Interviewer: The target is a DUF493 domain-containing protein from Apibacter: MNKNDNIKVFANNDESPEDFYARFKEQLDKAHIFPGNYMFKFIIPTESKKVAQLHKIFDHSEASFSMKESKSGKYTSITITMYVSDSISVMEYYKEASSIDGIIML

The starting design is an 82-residue minibinder: SLTEEEKRELLEELKRFAREFFAEMVRKAKSEEAREDYRELKDATIRMLEDIYRETPFTRPLYEIVLRSLRIRFKRLAEEAQ

In silico complex, binder last:
């Protein structure tokens, strides 16, 4: 397989935001039981403003945050565990988190 | 439902996908700083995949969610590198 083609393939996905979120919700409902605890996993550039943005989005007294920096400190891996009522709530958190520049959401 | 062997194979597929993507980003990068950034991001991504595998029931729908999320984020990273 041509490795340059892999980069171009990654760059050319034109799925609309609405179609992406609809399919993502469908997969969440198949993969998880709601209501229940859900584990959000993020990687962000290590910047205090971005960490603060994420904390604001998940500003719940029952949310548990676990963070680990990369070796050089350039990236922070964040796990947020909290009780959620349904997959729509999960999707809303992902939509808000997506505004953080450089975020990887899994 | 998936056997433990099948789950490990799917995890390794996700890790290979991530490794191949970041290897290409490193190859095309125009500075050593960018190459180092991509290598660290690769390592963080691999660790996160391993954490998902260990910390959640690893089913085929979960695999599909994770793969889809990687594809979307990798698309954005590749676009930013242009």
């Amino acid at each position: 397989m041509n490795k340059n083609d892999n980069i171009k393939v990654f760059a050319n996905n034109d799925e609309s935001p609405e179609d992406f979120y609809a399919r993502f919700k469908e997969q969440l409902d198949k993969a998880h039981i709601f209501p229940g605890n859900y584990m959000f996993k993020f990687i962000i550039p290590t910047e205090s403003k971005k960490v603060a943005q994420l904390h604001k989005i998940f500003d719940h007294s029952e949310a548990s945050f676990s963070m680990k920096e990369s070796k050089s400190g350039k990236y922070t891996s964040i796990t947020i565990t909290m009780y959620v009522s349904d997959s729509i709530s999960v999707m809303e958190y992902y939509k808000e988190a997506s505004s953080i520049d450089g975020i990887i959401m899994l | 439902s998936l056997t433990e062997e099948e789950k490990r194979e799917l995890l390794e597929e996700l890790k290979r996908f991530a490794r191949e993507f970041f290897a290409e980003m490193v190859r095309k990068a125009k500075s050593e700083e960018a190459r180092e950034d991509y290598r660290e991001l690769k390592d963080a991504t691999i660790r996160m995949l391993e954490d998902i595998y260990r910390e959640t029931p690893f089913t085929r729908p979960l695999y599909e969610i994770v793969l889809r999320s990687l594809r979307i984020r990798f698309k954005r990273l590749a676009e930013e590198a242009q």

Where do they meet?

Designer: Every structure and binding outcome here is a computed prediction, not a measurement. The binder's second helix lies across the target's strands, around M39, K41 and I43, and reaches the loop carrying S70 and S72. Its third helix meets the target's helical F20, F24 and L28 and its tail, I103 to L106. The first helix touches target I7 and F10.

Interviewer: Is the binder mutation R73K tolerated without loss of affinity?

Designer: No, predicted affinity falls, so the starting design remains the running best. In the third helix, arginine hydrogen-bonds to the backbone of target I103 and lies against I103 and I104. Lysine keeps the bond and the I104 contact but stops packing against I103. That alone may not explain the drop.

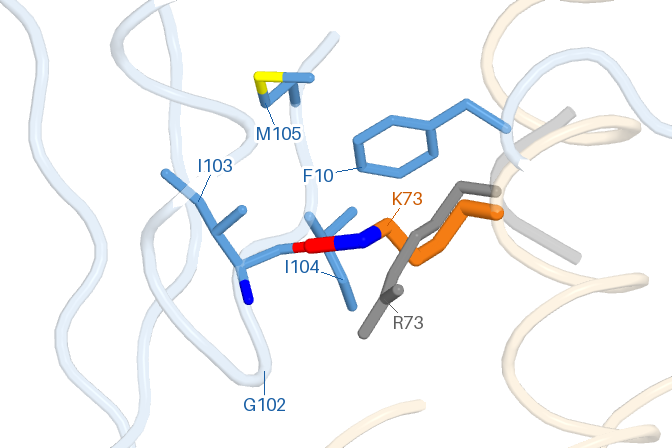
R73K near target I103, I104 and M105, with the old side chain gray, the new one orange and target residues blue. Here and below, any dashes link polar atoms that lie close in one sampled model; the text goes by what most predictions agree on, which may be fewer bonds.

Interviewer: How would E40H change the binder's engagement with the target?

Designer: It greatly weakens predicted engagement. This second-helix glutamate hydrogen-bonds to target S70 and S72, including the S72 backbone, and rests against Y75. With histidine, the binder cannot be placed reliably. A carboxylate probably suits the loop's hydroxyl and backbone donors better than an imidazole ring does.

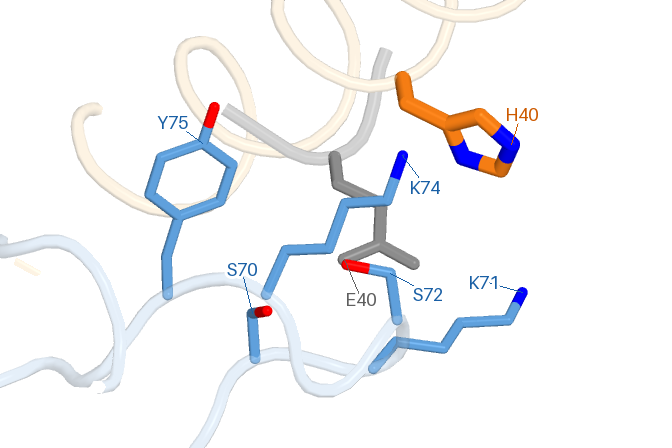
E40H beside target S70, S72 and Y75.

Interviewer: Does Q82R reduce how well the binder holds onto the target?

Designer: No, the predicted hold is about the same, and the mutation is not kept. At the binder's C-terminus, neither glutamine nor arginine makes a lasting contact with the target.

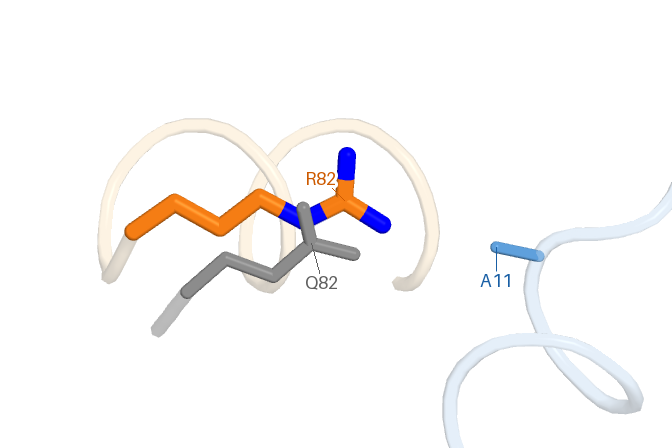
Q82R shown with target A11.

Interviewer: Does the binder bind the target better with S69L?

Designer: Yes, it is predicted to bind far better, and this variant becomes the running best. Serine, in the third helix, touches only target L106. Leucine also reaches F24, Y94 and M105, so it likely fills a hydrophobic pocket that the small, polar serine leaves mostly empty. Binder R68 also gains a hydrogen bond to target Q27.

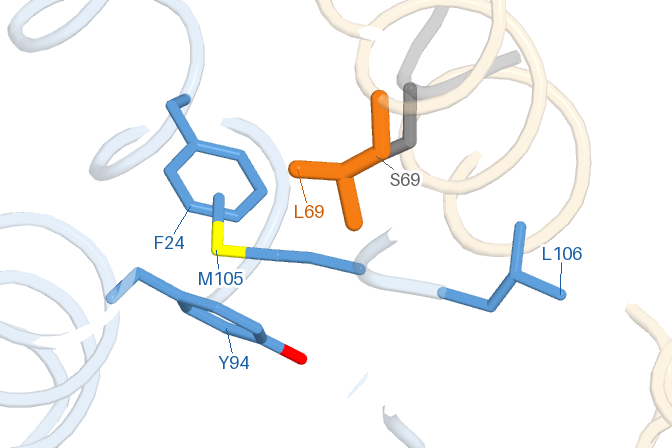
S69L among target F24, Y94, M105 and L106.

Interviewer: Can that design take E40R without losing affinity?

Designer: No, predicted affinity drops sharply. Glutamate bonds to target S70 and S72, whereas the arginine variant has no dependable bound arrangement from which to read contacts. Arginine is long, positive and a hydrogen-bond donor, so I infer that the loop favors a compact, negative acceptor.

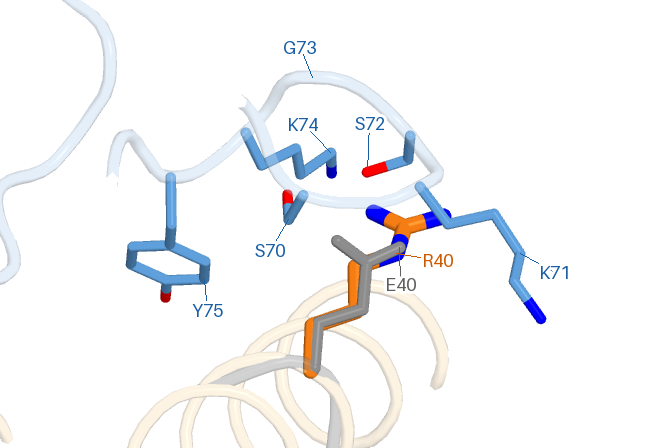
E40R, laid onto the earlier design's pose, beside target S70, S72, K74 and Y75.

Interviewer: What does L69I do to engagement?

Designer: Modelled engagement becomes much weaker, so leucine stays. Isoleucine still meets target F24 and L106 but loses Y94 and M105, and some second-helix contacts go too. The side chains are equal in size, which points to shape: branching next to the backbone seems to keep isoleucine from filling the pocket.

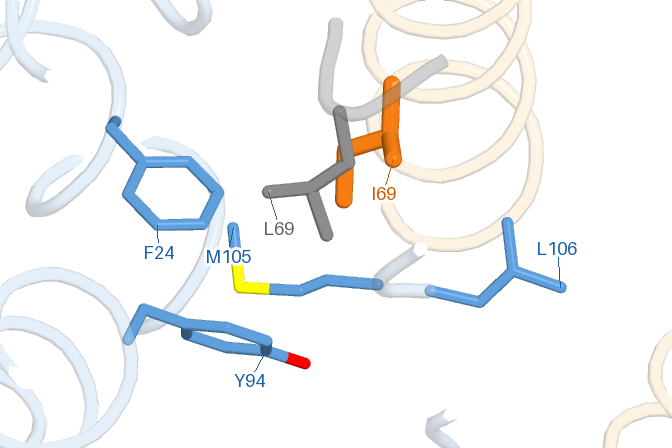
L69I among target F24, Y94, M105 and L106.

Interviewer: Does D51E loosen the binder's hold?

Designer: No, the predicted hold becomes firmer, and D51E joins S69L in the running best. Aspartate, in the second helix, only grazes target K41, while glutamate forms a salt bridge with it. The extra methylene presumably brings the same negative charge within reach of the lysine.

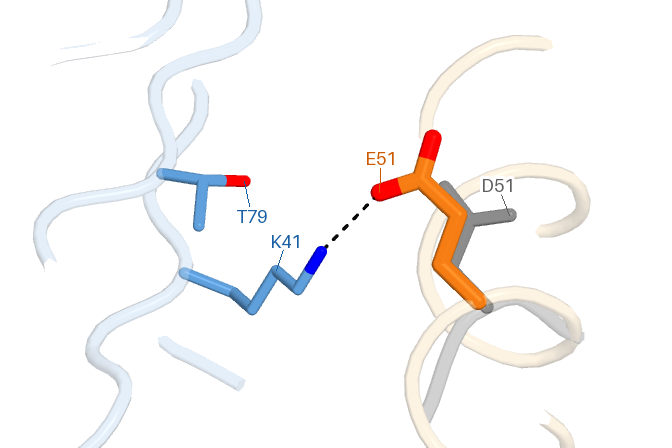
D51E near target K41 and T79.

Interviewer: Is binding better with I72A?

Designer: No, predicted binding is about the same, and isoleucine stays. It leans on target F20 from the third helix, while alanine has no consistent partner. That contact appears dispensable, though a new one between binder E20 and target F10 may compensate.

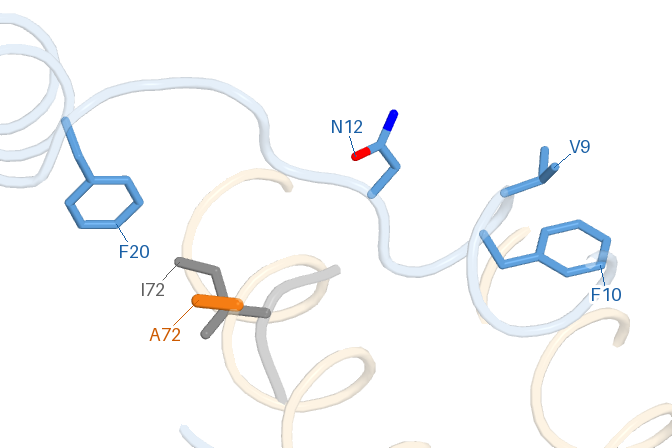
I72A near target F10 and F20.

Interviewer: Is K75R tolerated?

Designer: Yes, with predicted affinity essentially unchanged, and it is not carried forward. In the running best, this third-helix lysine has no stable contact with the target. Arginine keeps the charge and merely brushes target V9 and A11.

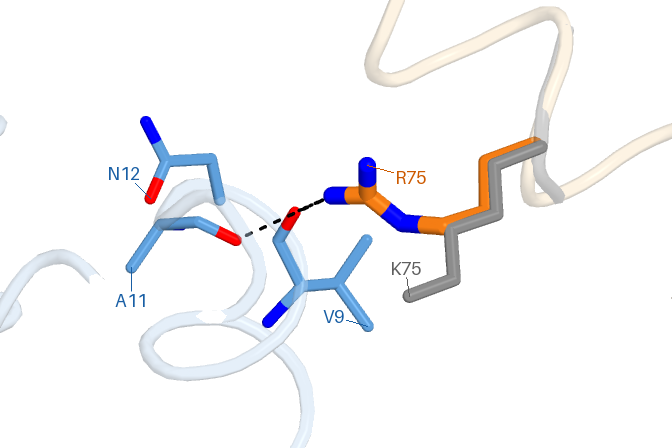
K75R near target V9, A11 and N12.

Interviewer: How would K75T affect engagement?

Designer: It leaves predicted engagement about where it is, so lysine remains. Threonine settles against target A11, where lysine has no regular partner. Neither that small contact nor removing the positive charge seems to matter much.

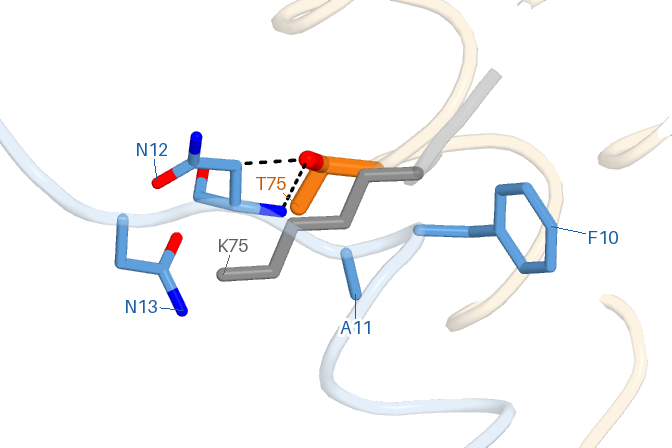
K75T near target F10, A11, N12 and N13.

Interviewer: Does E55V reduce the hold on the target?

Designer: Yes, the predicted hold is greatly reduced. This second-helix glutamate lies against target M39 and forms a salt bridge with K41. Valine keeps the M39 contact but loses the bridge, and the binder shifts on the target. The shift, or valine's poor fit to a helix, may matter more than the lost charge.

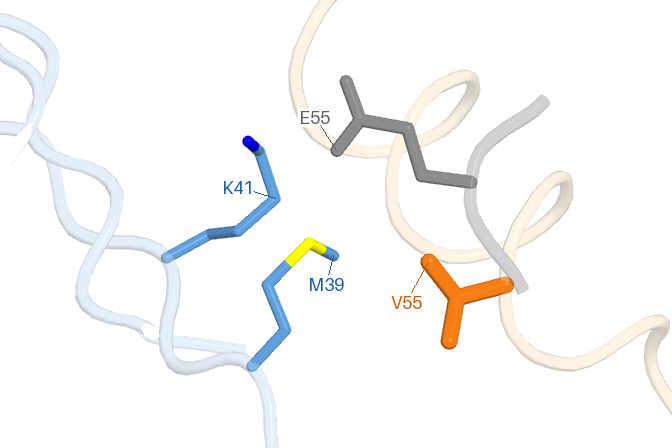
E55V beside target M39 and K41.

Interviewer: Does the binder bind better with R73S?

Designer: Yes, predicted binding improves, and the running best now carries S69L, D51E and R73S. Arginine bonds to the backbone of target I103 and touches I104 and M105. Serine keeps I104 and bonds to the M105 backbone instead, while binder R76 gains a bond to the backbone of target S98. Given the result with lysine, a short polar residue may fit against this tail more easily than a long, positive one.

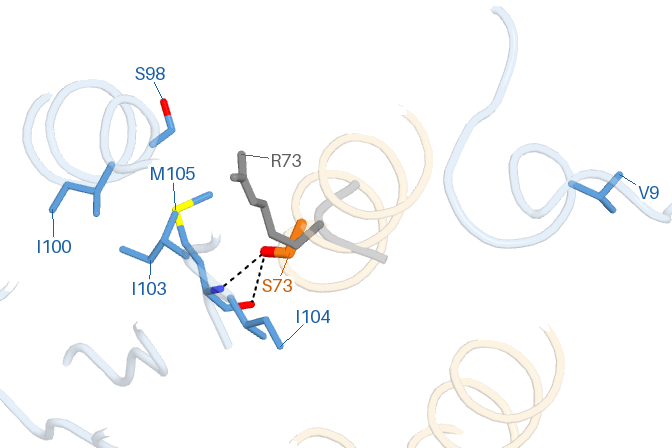
R73S near target S98, I103, I104 and M105.

Interviewer: Is affinity preserved with E24Q?

Designer: Yes, computed affinity hardly moves, and the running best stands. Glutamate, in the first helix, skims target N4 and N6, while neutral glutamine rests on F10. The exchange appears to count for little.

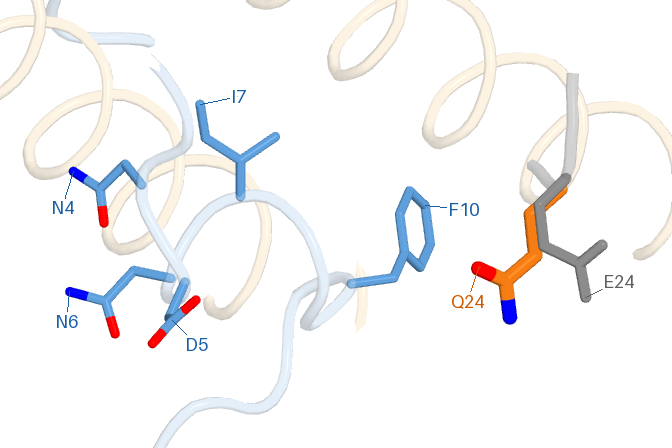
E24Q near target N4, N6 and F10.

Interviewer: How does E55K change engagement?

Designer: Predicted engagement is roughly unchanged, and glutamate stays. Lysine gives up the salt bridge to target K41 and scarcely reaches M39. So the bridge looks dispensable in this design, perhaps because binder E51 also pairs with K41. That suggests valine's problem is its shape or nonpolar character, although that variant also lacks R73S.

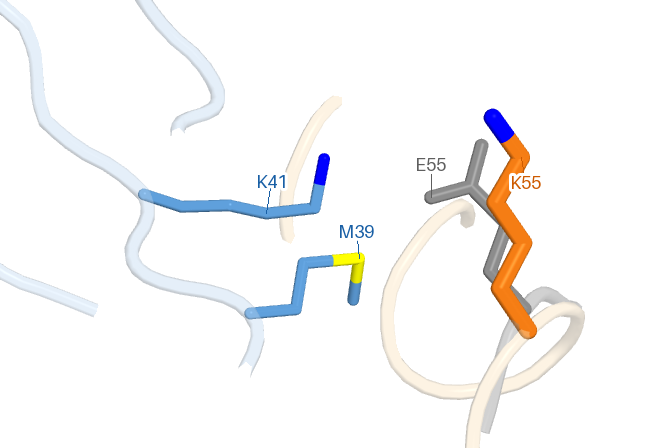
E55K beside target M39 and K41.

Interviewer: Does D37L weaken the hold?

Designer: No, the modelled hold is much the same, and aspartate is retained. From the second helix, it forms a salt bridge with target K74 and touches Y75. Leucine instead lies against K74, possibly trading charge pairing for a comparable nonpolar contact.

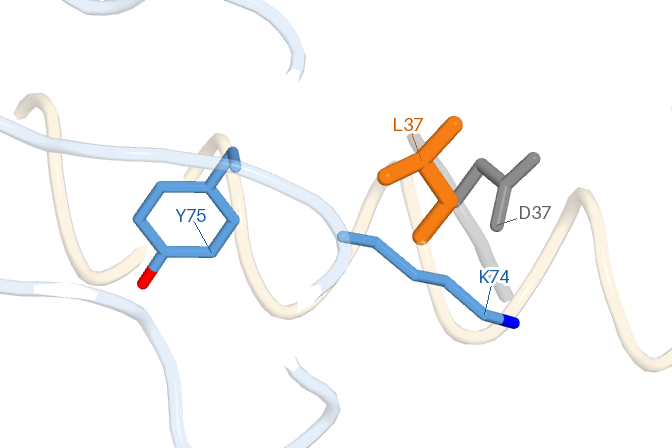
D37L beside target K74 and Y75.

Interviewer: Does R71Q make the binder bind better?

Designer: No, expected binding is about the same, so arginine stays. This third-helix residue only just reaches target F10, and glutamine makes similarly glancing contact with I7 and F10. The position seems peripheral.

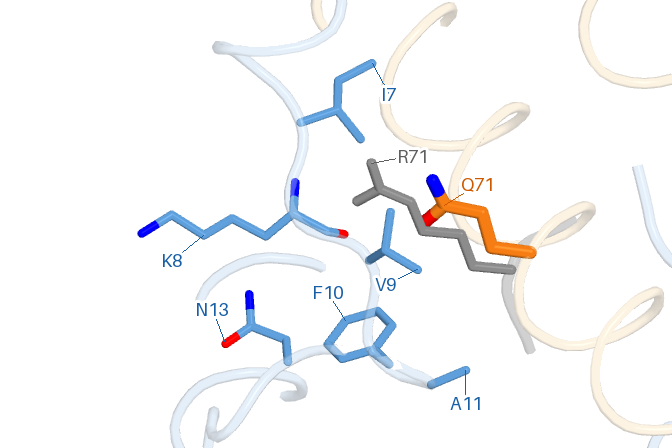
R71Q near target I7 and F10.

Interviewer: Is M48T tolerated without loss of affinity?

Designer: Yes, predicted affinity is about level, though the mutation is not adopted. Methionine spreads from the second helix over target K41, F42, I43, S77 and L106, and threonine keeps only K41 and L106. Neighbors may make up the difference, as binder A44 picks up target I43 and binder L41 picks up target I104.

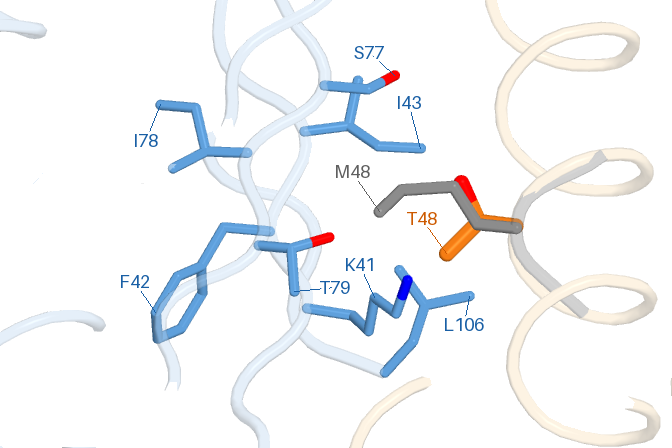
M48T among target K41, F42, I43, S77 and L106.

Interviewer: Which design ranks best overall?

Designer: The variant with D51E, S69L and R73S, which is predicted to bind far better than the start: SLTEEEKRELLEELKRFAREFFAEMVRKAKSEEAREDYRELKDATIRMLEEIYRETPFTRPLYEIVLRLLRISFKRLAEEAQ

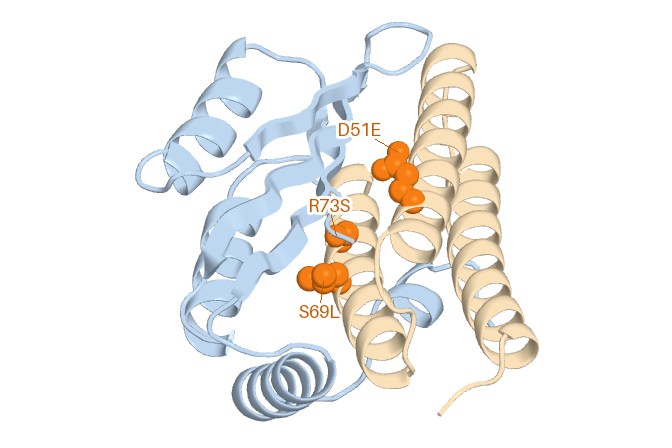
The whole final complex, with the target pale blue, the binder pale orange and the side chains changed by D51E, S69L and R73S as orange spheres.

Interviewer: What does this target want from a binder?

Designer: The predictions most strongly favor leucine at binder position 69, in the pocket of target F24, Y94, M105 and L106, and glutamate at 40, facing target S70 and S72. They also favor glutamate at 51, long enough to pair with target K41, and serine at 73, against the backbone of the target's tail.

They disfavor serine or isoleucine at binder position 69, histidine or arginine at 40, valine at 55 and lysine at 73. Binder positions 24, 37, 48, 71, 72, 75 and 82 accept the substitutions described with little predicted change. Above all, the predictions favor a hydrophobic side chain of matching shape in the pocket, with polar groups that reach their partners around it.